# Reading an antibody interface on a DUF3303 domain protein, one change at a time

Target, a DUF3303 domain-containing protein from Caldilineaceae bacterium (possibly one domain of it): MKFLIVSKPRGSILQNASPEAIQQGKDMIQQGMDKGIIEAAYGLVSGGSVWVVNVDSNESLATWLRRYKFIYVHDVEVTPITDLNDLLDGYISHRS

Starting design, an antibody Fv with a heavy chain (HC) and a light chain (LC), each numbered sequentially from its first residue: VH: QVQLQQSGPGLVKPSQTLSLTCTVAGGSIRAGATTWSWIRQPAGKGLEWIGRIRYVGYTIYNPSLKSRVTISVDTSKNQFSLRLSSVTAEDTAVYYCARIRYLVEVDSDVLDVWGKGTTVTVSS VL: AIRMTQSPSSLSASVGDRVTITCQASQDISYYLNWYQQKPGKAPKLLIYVASRLYTGVPSRFSGSGFGTDFTFTISSLQPEDIATYYCQQAYSPRFTFGQGTKLEIK

Computed backbone of the complex, before any changes:
């Protein structure tokens, strides 16, 4: 199951973060990439980040987000997504 | 239930490339929290991890084999593959494909599904 | 690379005996240790993950413990079907390593 996550820090969290806290965030990204949970991660030029994550359940997503304290210090928007070509192929098949 | 189906030749000549394929059945190679792995075992010896791949193509290899190993994925066939170049008799082993599943609850990886193994002999 | 050392390399025990196998890591790996069973001619099978948790469908006579560098695998009452080679494996690094194995035979 794939999700688009838009994450924006509340207030000045990054401006006050220690180098160690920033490095922990980078390590979390690398671990998520290695584990096959994070498929892509980008910084928003205006502030915040965008993630494509792939997990096997809503419960796994909630556990993963909570472990890294995303929900405590960020405003997080979670949107279910799917492969666009698979979606479009389904539309073609239905109309044929 | 996910099953792993191995294929490839069991006999390879020295200096050639060993090539094996693993087909994912009963599930998707695109599954979340999942990476795909190769492991080998010489006769009467222990297990040696070769490497892992995510379906998007990201790989991690055993440093001792990194110069000779390539793992690749073909998502359209639900398959991943191993190539090991410049083989010698020391590469004679049973080769397994396996699923690495990241168990989010405990923040840890396991090898929870294994193929049946392919015996590969390197001989003239 | 993280080296995993198992003891003993082999052992013989009677049905009903308590069996203990140890595994030592070359560095602190927290609880990131798995145990596998490999019966002759078969692929390995996961038994225990994160040092102490039983995988789904694994009999309760199997158990594990440890943290850091020293880990223990126990069969509380050996059964005939437990004839196998047992491997520890660290999952602390994305680059996995296995112990050399412990061959278990029944007298």
């Amino acid at each position: 199951m794939k999700f688009l996550i838009v994450s924006k820090p509340r207030g000045s969290i990054l401006q006050n973060a220690s180098p160690e806290a920033i490095q922990q965030g980078k390590d979390m990204i690398q671990q998520g990439m290695d584990k096959g949970i994070i498929e892509a991660a980008y910084g928003l030029v205006s502030g915040g980040s965008v993630w494509v994550v792939n997990v096997d359940s809503n419960e796994s997503l909630a556990t993963w987000l909570r472990r890294y304290k995303f929900i405590y210090v960020h405003d997080v928007e979670v949107t279910p997504i799917t492969d666009l070509n698979d979606l479009l192929d389904g539309y073609i098949s239905h109309r044929s | 239930q996910v099953q792993l189906q191995q294929s490839g030749p069991g006999l390879v000549k020295p200096s050639q490339t060993l090539s094996l394929t693993c087909t994912v059945a009963g599930g998707s190679i695109r599954a979340g929290a999942t990476t795909w792995s190769w492991i080998r075992q010489p006769a009467g010896k222990g297990l040696e991890w070769i490497g892992r791949i995510r379906y998007v193509g990201y790989t991690i290899y055993n440093p001792s084999l990194k110069s000779r190993v390539t793992i690749s994925v073909d998502t359209s066939k639900n398959q991943f593959s191993l190539r090991l170049s410049s083989v010698t008799a020391e590469d004679t082993a049973v080769y397994y494909c396996a699923r690495i599943r990241y168990l989010v609850e405990v923040d840890s990886d396991v090898l929870d599904v294994w193929g049946k193994g392919t015996t590969v002999t390197v001989s003239s | 690379a993280i080296r995993m050392t198992q003891s003993p390399s082999s052992l013989s025990a009677s049905v009903g005996d308590r069996v203990t196998i140890t595994c030592q890591a070359s560095q602190d790996i927290s609880y990131y240790l798995n145990w596998y069973q490999q019966k002759p001619g078969k692929a390995p099978k996961l038994l225990i993950y994160v040092a102490s948790r039983l995988y789904t469908g694994v009999p309760s006579r199997f158990s594990g413990s440890g943290f850091g560098t020293d880990f223990t695998f126990t069969i509380s009452s050996l059964q005939p079907e437990d004839i196998a080679t047992y491997y520890c494996q660290q999952a602390y690094s994305p680059r996995f390593t296995f112990g050399q194995g412990t061959k278990l035979e029944i007298k």

Every structure and every verdict on binding below was computed; none of it was measured in an assay.

## Step 1: HC Y55P

The first parent was the starting design itself. HC Y55, in CDR-H2, hydrogen-bonded to target K2 and E39 and packed against E39. The change put proline there.

Swapping in Y55P was predicted to leave the binder about as good a binder of the target as before, so the parent kept Y55. P55 had no steady contact with the target. Proline's side chain cannot hydrogen-bond, which fits the loss. Small gains nearby, such as HC V56 packing on E39 and a backbone hydrogen bond from HC D107 to K35, may have made up for it.

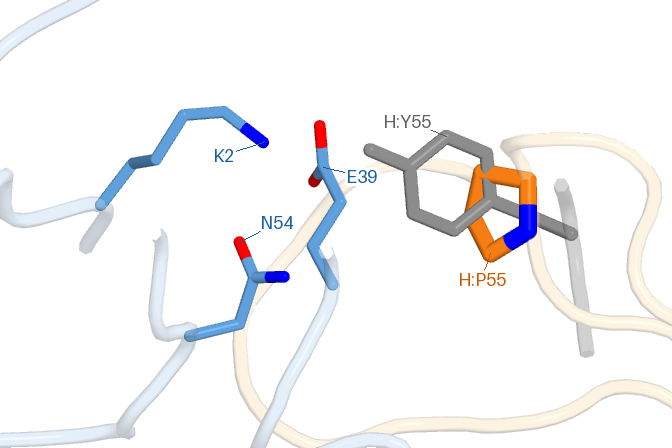
Close-up of HC Y55P with target K2, E39 and N54; the old side chain is gray, the new one orange and the target's residues blue. Only one of the repeated predictions is pictured each time, with dashes for its possible hydrogen bonds; the text goes by what most predictions agree on, which may be fewer bonds.

## Step 2: HC G32N + Y55N

Two changes were made together. HC G32, in CDR-H1, made only light contact with target G36, N54 and V55. HC Y55 again supplied its hydrogen bonds to K2 and E39 and its packing on E39. Both became asparagine.

G32N + Y55N was predicted to be a large loss for binding, and the parent stayed as it was. The model could not place the altered binder with confidence, so there are no new contacts to interpret. Asparagine is bulkier than glycine and lacks tyrosine's aromatic ring, but the pair was tested only together, so the blame cannot be divided.

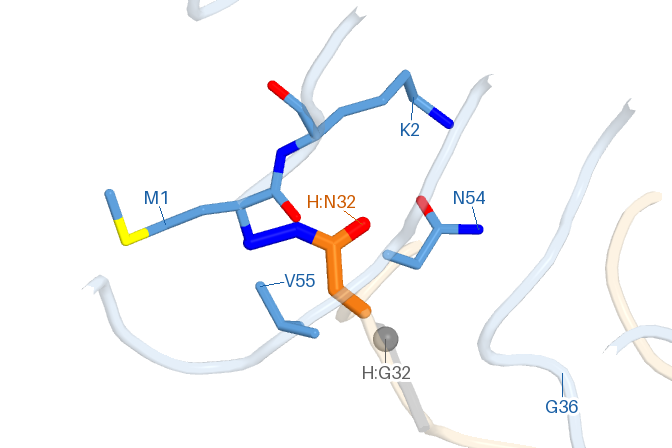
Close-up of HC G32N with target M1, K2, G36, N54 and V55.

## Step 3: HC D107T

HC D107 sits in CDR-H3, where it packed against target R67. Threonine replaced it.

In the presence of D107T, binding to the target was predicted to appear greatly diminished, and the parent kept D107. No trustworthy placement came out of the model, so the contacts of T107 are unknown. A plausible reason is charge: aspartate is negative and suits a positive arginine, while threonine is neutral.

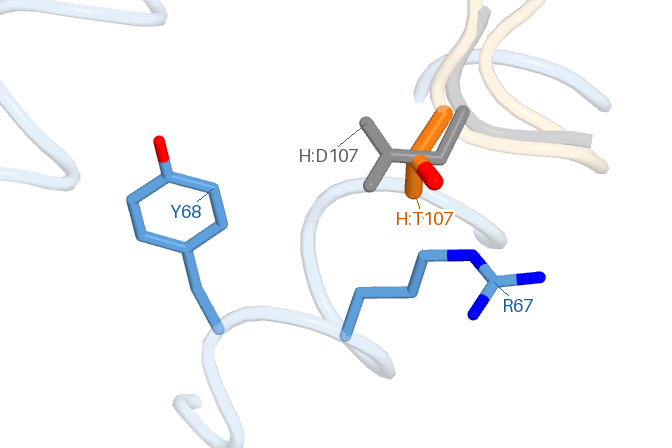
Close-up of HC D107T with target R67 and Y68.

## Step 4: HC T35N

HC T35, at the end of CDR-H1, lay close to target D34, K35 and G36 without firm contact. The change to asparagine kept the position polar.

Against the parent, T35N was predicted to tie on binding, and T35 was retained. The N35 side chain did form a hydrogen bond to the backbone of D34. That extra bond apparently brought no net advantage, and the contacts do not say why.

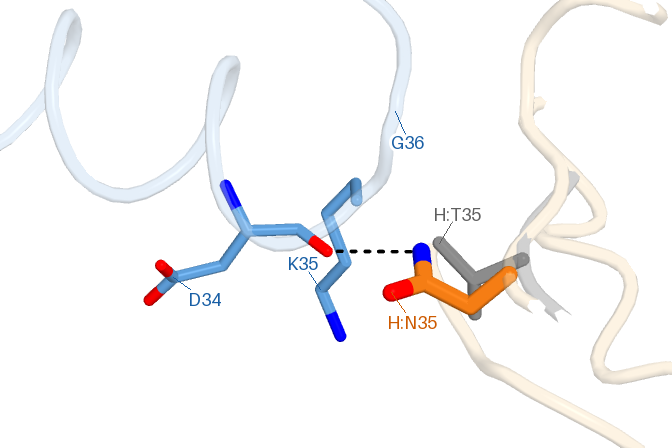
Close-up of HC T35N with target D34, K35 and G36.

## Step 5: HC A33L

HC A33, in CDR-H1, made backbone-to-backbone hydrogen bonds with target G36 and N54, while its small side chain contributed little. Leucine replaced it.

Swapping in A33L was predicted to leave the binder a stronger binder of the target, so L33 was carried forward into a new parent. L33 kept the backbone pairing with G36 and packed on I37, V55 and D56. The likely reason is size: leucine offers far more nonpolar surface to I37 and V55 than alanine does. The salt bridge between HC D109 and target K35 disappeared, evidently at a tolerable price.

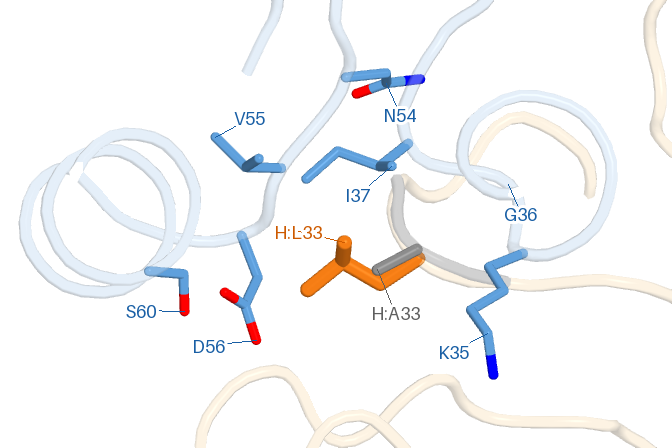
Close-up of HC A33L with target K35, G36, I37, N54, V55, D56 and S60.

## Step 6: HC V104F

HC V104, in CDR-H3, packed on target T63 and W64, and its backbone hydrogen-bonded to R67. Phenylalanine took its place.

V104F was predicted to be a large loss for binding, and the parent kept V104. The model gave no reliable placement, so nothing can be read from F104 directly. Since both residues are nonpolar, the larger size of phenylalanine is the likelier problem.

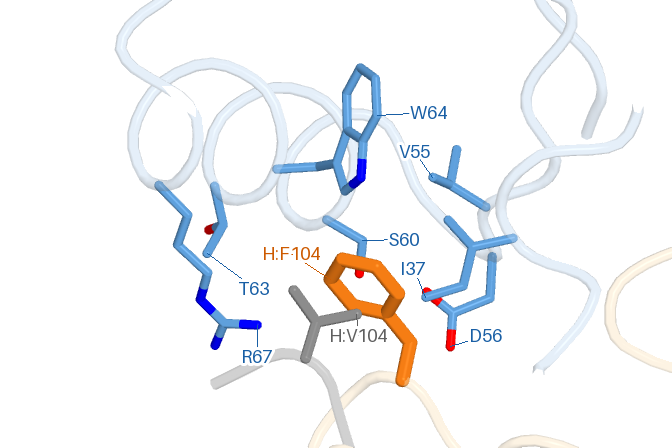
Close-up of HC V104F with target I37, V55, D56, S60, T63, W64 and R67.

## Step 7: HC R30T

HC R30, in CDR-H1, formed a salt bridge with target D83, and its backbone hydrogen-bonded to N54. Threonine removed the charge.

In the presence of R30T, binding to the target was predicted to appear essentially unaffected, and R30 stayed in the parent. The backbone bond to N54 survived, while the salt bridge was gone because threonine carries no charge. That salt bridge therefore seems to have been worth little overall.

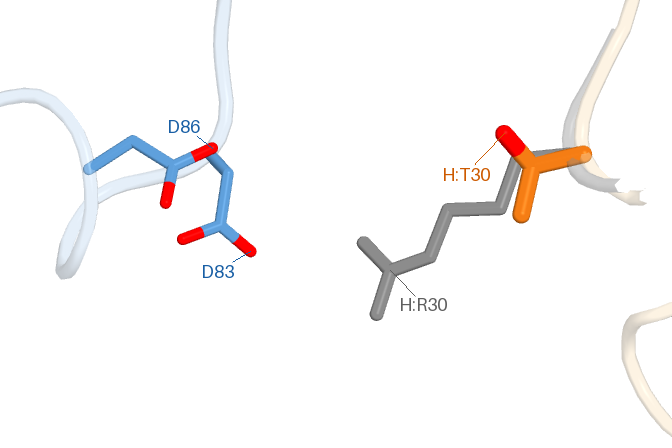
Close-up of HC R30T with target D83 and D86.

## Step 8: HC Y55W

The parent's HC Y55 still hydrogen-bonded to target K2 and E39 and packed on E39. Here it became tryptophan, another aromatic residue but a larger one.

Against the parent, Y55W was predicted to lose heavily on binding, and Y55 stayed. W55 still packed on E39 but made neither hydrogen bond. Those lost bonds cannot be the whole story, because P55 had lost them too and tied with its own parent. Tryptophan's bulk may be harder to accommodate here.

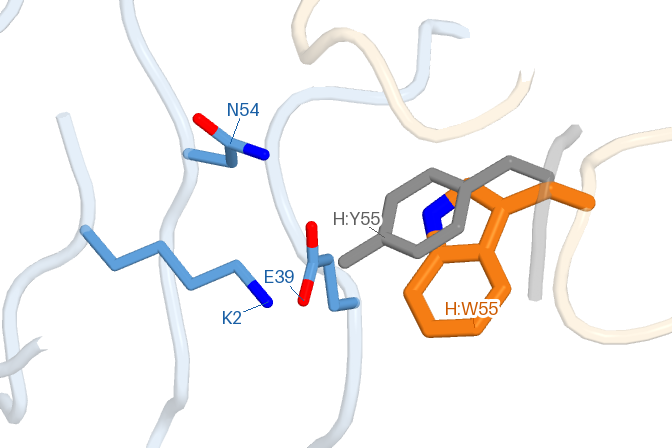
Close-up of HC Y55W with target K2, E39 and N54.

## Step 9: HC G32R + L33I

Two neighbors in CDR-H1 changed together. HC G32 lay lightly against target G36, N54 and V55. HC L33 paired with G36 through its backbone and packed on I37, V55 and D56. They became arginine and isoleucine.

Swapping in G32R + L33I was predicted to leave the binder a much weaker binder of the target, so the parent kept G32 and L33. No confident arrangement of the complex was obtained. Arginine is a very large, charged replacement for glycine, whereas isoleucine is close to leucine in size and polarity. That makes R32 the easier suspect, but the two were never separated.

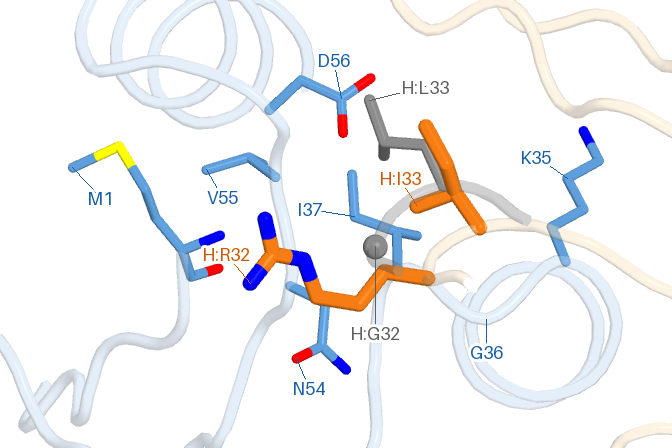
Close-up of HC G32R and L33I with target M1, K35, G36, I37, N54, V55 and D56.

## Step 10: HC Y102W

HC Y102, in CDR-H3, packed on target K35 and hydrogen-bonded to R67. Tryptophan was put in its place.

Y102W was predicted to be a large loss for binding, and the parent kept Y102. The model was unsure where the binder sat, so W102 has no contacts to discuss. Tryptophan is larger than tyrosine and lacks its hydroxyl; this change alone cannot tell which difference mattered.

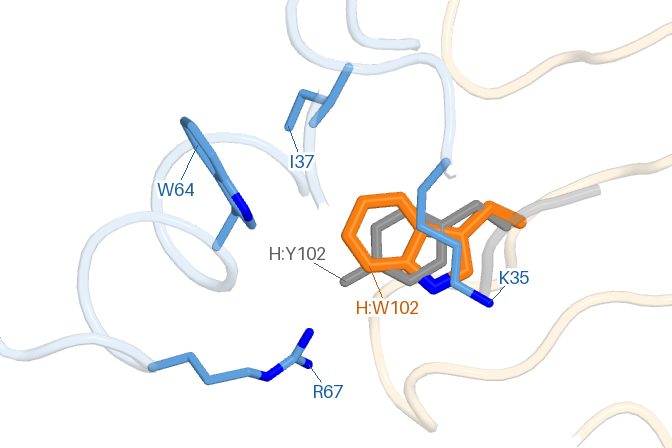
Close-up of HC Y102W with target K35, I37, W64 and R67.

## Step 11: HC D109L

HC D109, in CDR-H3, had only slight contact with target K35 in this parent, its earlier salt bridge having gone when L33 came in. Leucine replaced the acid.

In the presence of D109L, binding to the target was predicted to appear enhanced, and L109 joined L33 in the new parent. L109 packed on K35. Nonpolar leucine can rest against the carbon chain of a lysine, which may have been worth more than a charge that was barely engaged. HC R52 also packed on D34, and HC Y102 on W64.

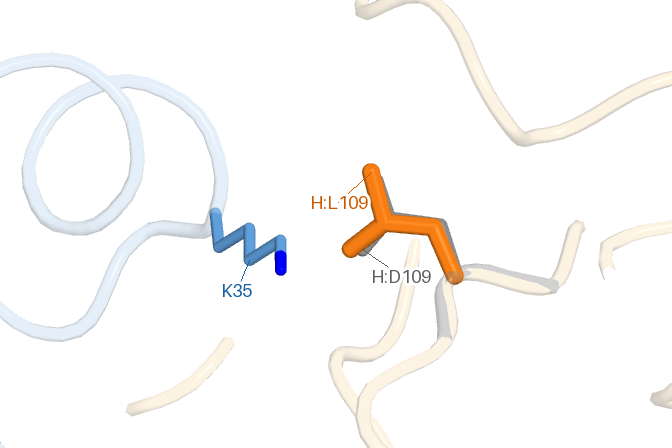
Close-up of HC D109L with target K35.

## Step 12: HC G32S

HC G32 still made only light contact with target G36, N54 and V55. Serine added a small polar side chain.

Against the parent, G32S was predicted to tie on binding, and G32 was kept. S32 packed on N54 and V55. Meanwhile the backbone hydrogen bonds from HC R30 to N54 and between HC L33 and G36 were lost, as was the salt bridge from HC R101 to D56. Gains and losses may simply have balanced.

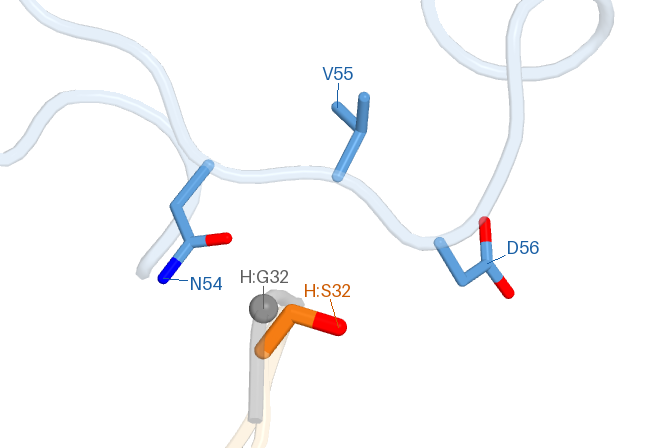
Close-up of HC G32S with target N54, V55 and D56.

## Step 13: LC Y31K

LC Y31, in CDR-L1, had no steady contact with the target. Lysine replaced an aromatic residue with a positive charge.

Swapping in Y31K was predicted to leave the binder about as good a binder of the target, and Y31 stayed. K31 made no steady contact either, which is probably why so drastic a change in chemistry had so little effect.

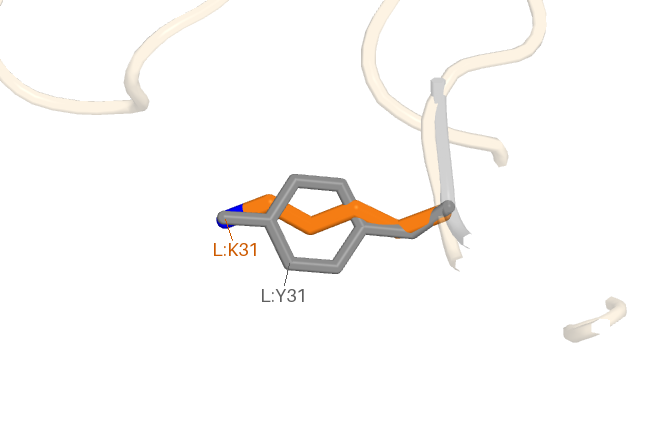
Close-up of LC Y31K, with no target residue close enough to be drawn.

## Step 14: HC Y58P + V104G

HC Y58, in CDR-H2, hydrogen-bonded to target Q30 and D34 and packed on M33 and D34. HC V104 packed on S60, T63 and W64, with its backbone bonded to R67. They became proline and glycine.

Y58P + V104G was predicted to be a large loss for binding, and the parent kept both original residues. The complex could not be modelled with confidence. Proline cannot replace tyrosine's side-chain hydrogen bonds, and glycine has no side chain to pack, so either could have done harm; the pair does not show which did.

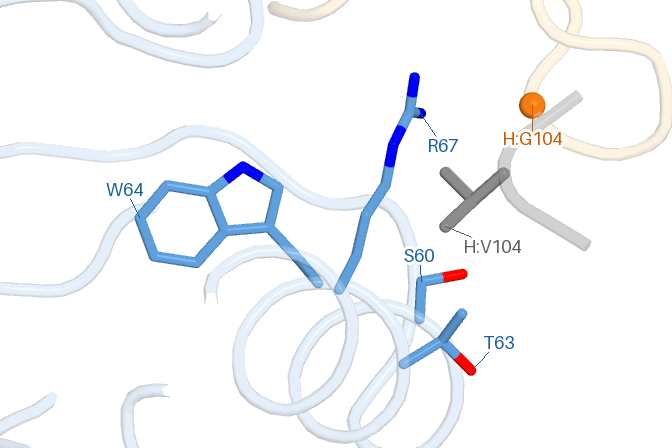
Close-up of HC V104G with target S60, T63, W64 and R67.

## Step 15: HC Y102F

In this parent HC Y102 packed on target K35, I37 and W64 and hydrogen-bonded to R67. Phenylalanine kept the ring and dropped the hydroxyl.

In the presence of Y102F, binding to the target was predicted to appear about the same, and Y102 remained. F102 kept all three packing contacts and lost the bond to R67. The ring thus seems to matter more than the hydroxyl, which points to size as the likelier trouble with W102.

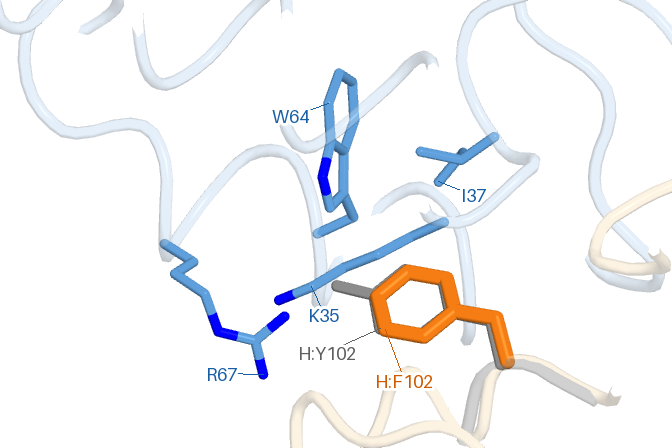
Close-up of HC Y102F with target K35, I37, W64 and R67.

## Step 16: HC G32S + V56T

HC G32 had its usual light contact with target G36, N54 and V55, and HC V56, in CDR-H2, packed on E39. They became serine and threonine.

Against the parent, G32S + V56T was predicted to win on binding, so S32 and T56 were carried forward alongside L33 and L109. The S32 side chain hydrogen-bonded to N54 and to the backbone of V55, and T56 still packed on E39. HC R54 gained a salt bridge with E39. G32S alone had only tied, so the gain needed V56T, either by itself or in combination; V56T was never tried alone.

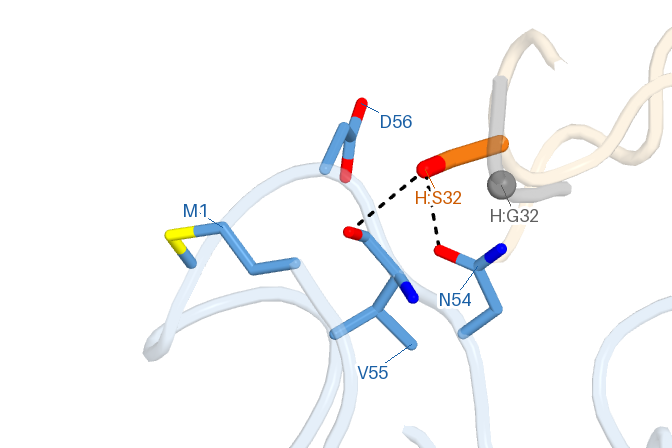
Close-up of HC G32S with target M1, N54, V55 and D56.

## Step 17: HC V104I

HC V104 packed on target S60, T63 and W64, and its backbone hydrogen-bonded to R67. Isoleucine was a modest enlargement.

Swapping in V104I was predicted to leave the binder about as good a binder of the target, and V104 stayed. I104 reproduced every one of those contacts, as might be expected of a similar nonpolar side chain. Small losses elsewhere, including the hydrogen bond from HC Y102 to R67, did not change the verdict.

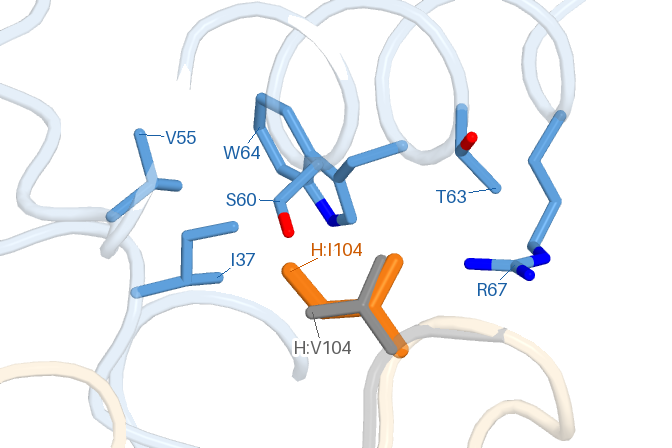
Close-up of HC V104I with target I37, V55, S60, T63, W64 and R67.

## Step 18: HC S32L

HC S32 now hydrogen-bonded to target N54 and to the backbone of V55, and packed on N54, V55 and D56. Leucine replaced it.

S32L was predicted to be a large loss for binding, and the parent kept S32. L32 packed on M1 and N54 but, being nonpolar, could not make serine's hydrogen bonds. The damage spread: HC R54 lost its salt bridge with E39, and HC Y55 lost its contacts with K2 and its packing on E39.

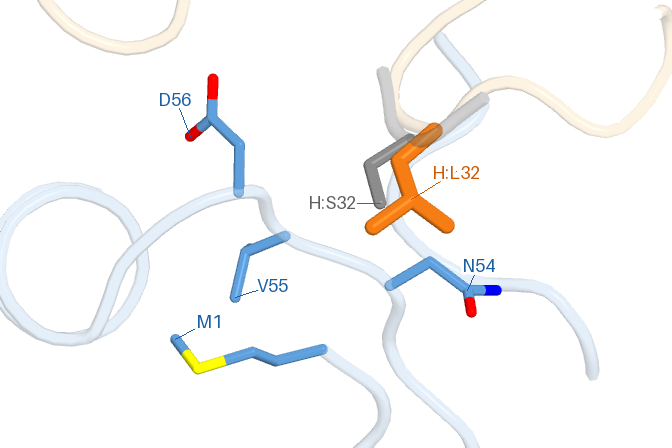
Close-up of HC S32L with target M1, N54, V55 and D56.

## The best design

The best design was the parent left standing after step 18. It differs from the start by G32S, A33L, V56T and D109L, all in HC, and was predicted to bind far better than the starting design.

Final design: VH: QVQLQQSGPGLVKPSQTLSLTCTVAGGSIRASLTTWSWIRQPAGKGLEWIGRIRYTGYTIYNPSLKSRVTISVDTSKNQFSLRLSSVTAEDTAVYYCARIRYLVEVDSLVLDVWGKGTTVTVSS VL: AIRMTQSPSSLSASVGDRVTITCQASQDISYYLNWYQQKPGKAPKLLIYVASRLYTGVPSRFSGSGFGTDFTFTISSLQPEDIATYYCQQAYSPRFTFGQGTKLEIK

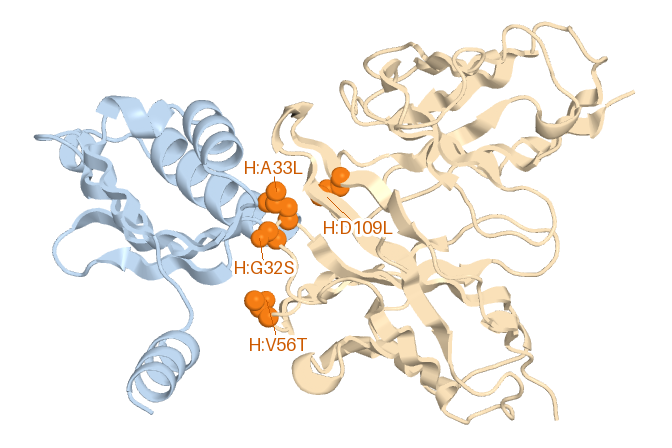
The whole final complex, with the target pale blue, the binder pale orange and the side chains that differ from the start shown as orange spheres.

## What this target wants from a binder

The predictions favor a binder that works mainly through its heavy chain. In CDR-H1, position 33 favors a mid-sized nonpolar side chain: leucine reached target I37 and V55 where alanine could not. Position 32 favors something small and polar. Serine held its place beside N54 and V55, leucine there was costly, and asparagine and arginine failed only in company with other changes.

In CDR-H2, tyrosine at 55 served well beside K2 and E39. Proline was tolerated, but tryptophan was not. Y58 bonds to Q30 and D34 and is best left alone, though its one replacement was tested alongside another change. Threonine at 56 was part of a winning pair, so its own worth remains open.

In CDR-H3, position 102 favors a single aromatic ring against K35, I37 and W64; tyrosine and phenylalanine tied, while tryptophan did badly. Position 104 favors a compact, branched nonpolar residue, valine or isoleucine, near S60, T63 and W64, and phenylalanine looked too large. An acid at 107 suits the basic pair K35 and R67, whereas leucine at 109 did better than an acid.

Above all, avoid oversized side chains in these close-fitting spots, and do not count contacts as if each had equal value. Losing the salt bridge to D83 cost nothing noticeable, and neither did a gained hydrogen bond to D34 help.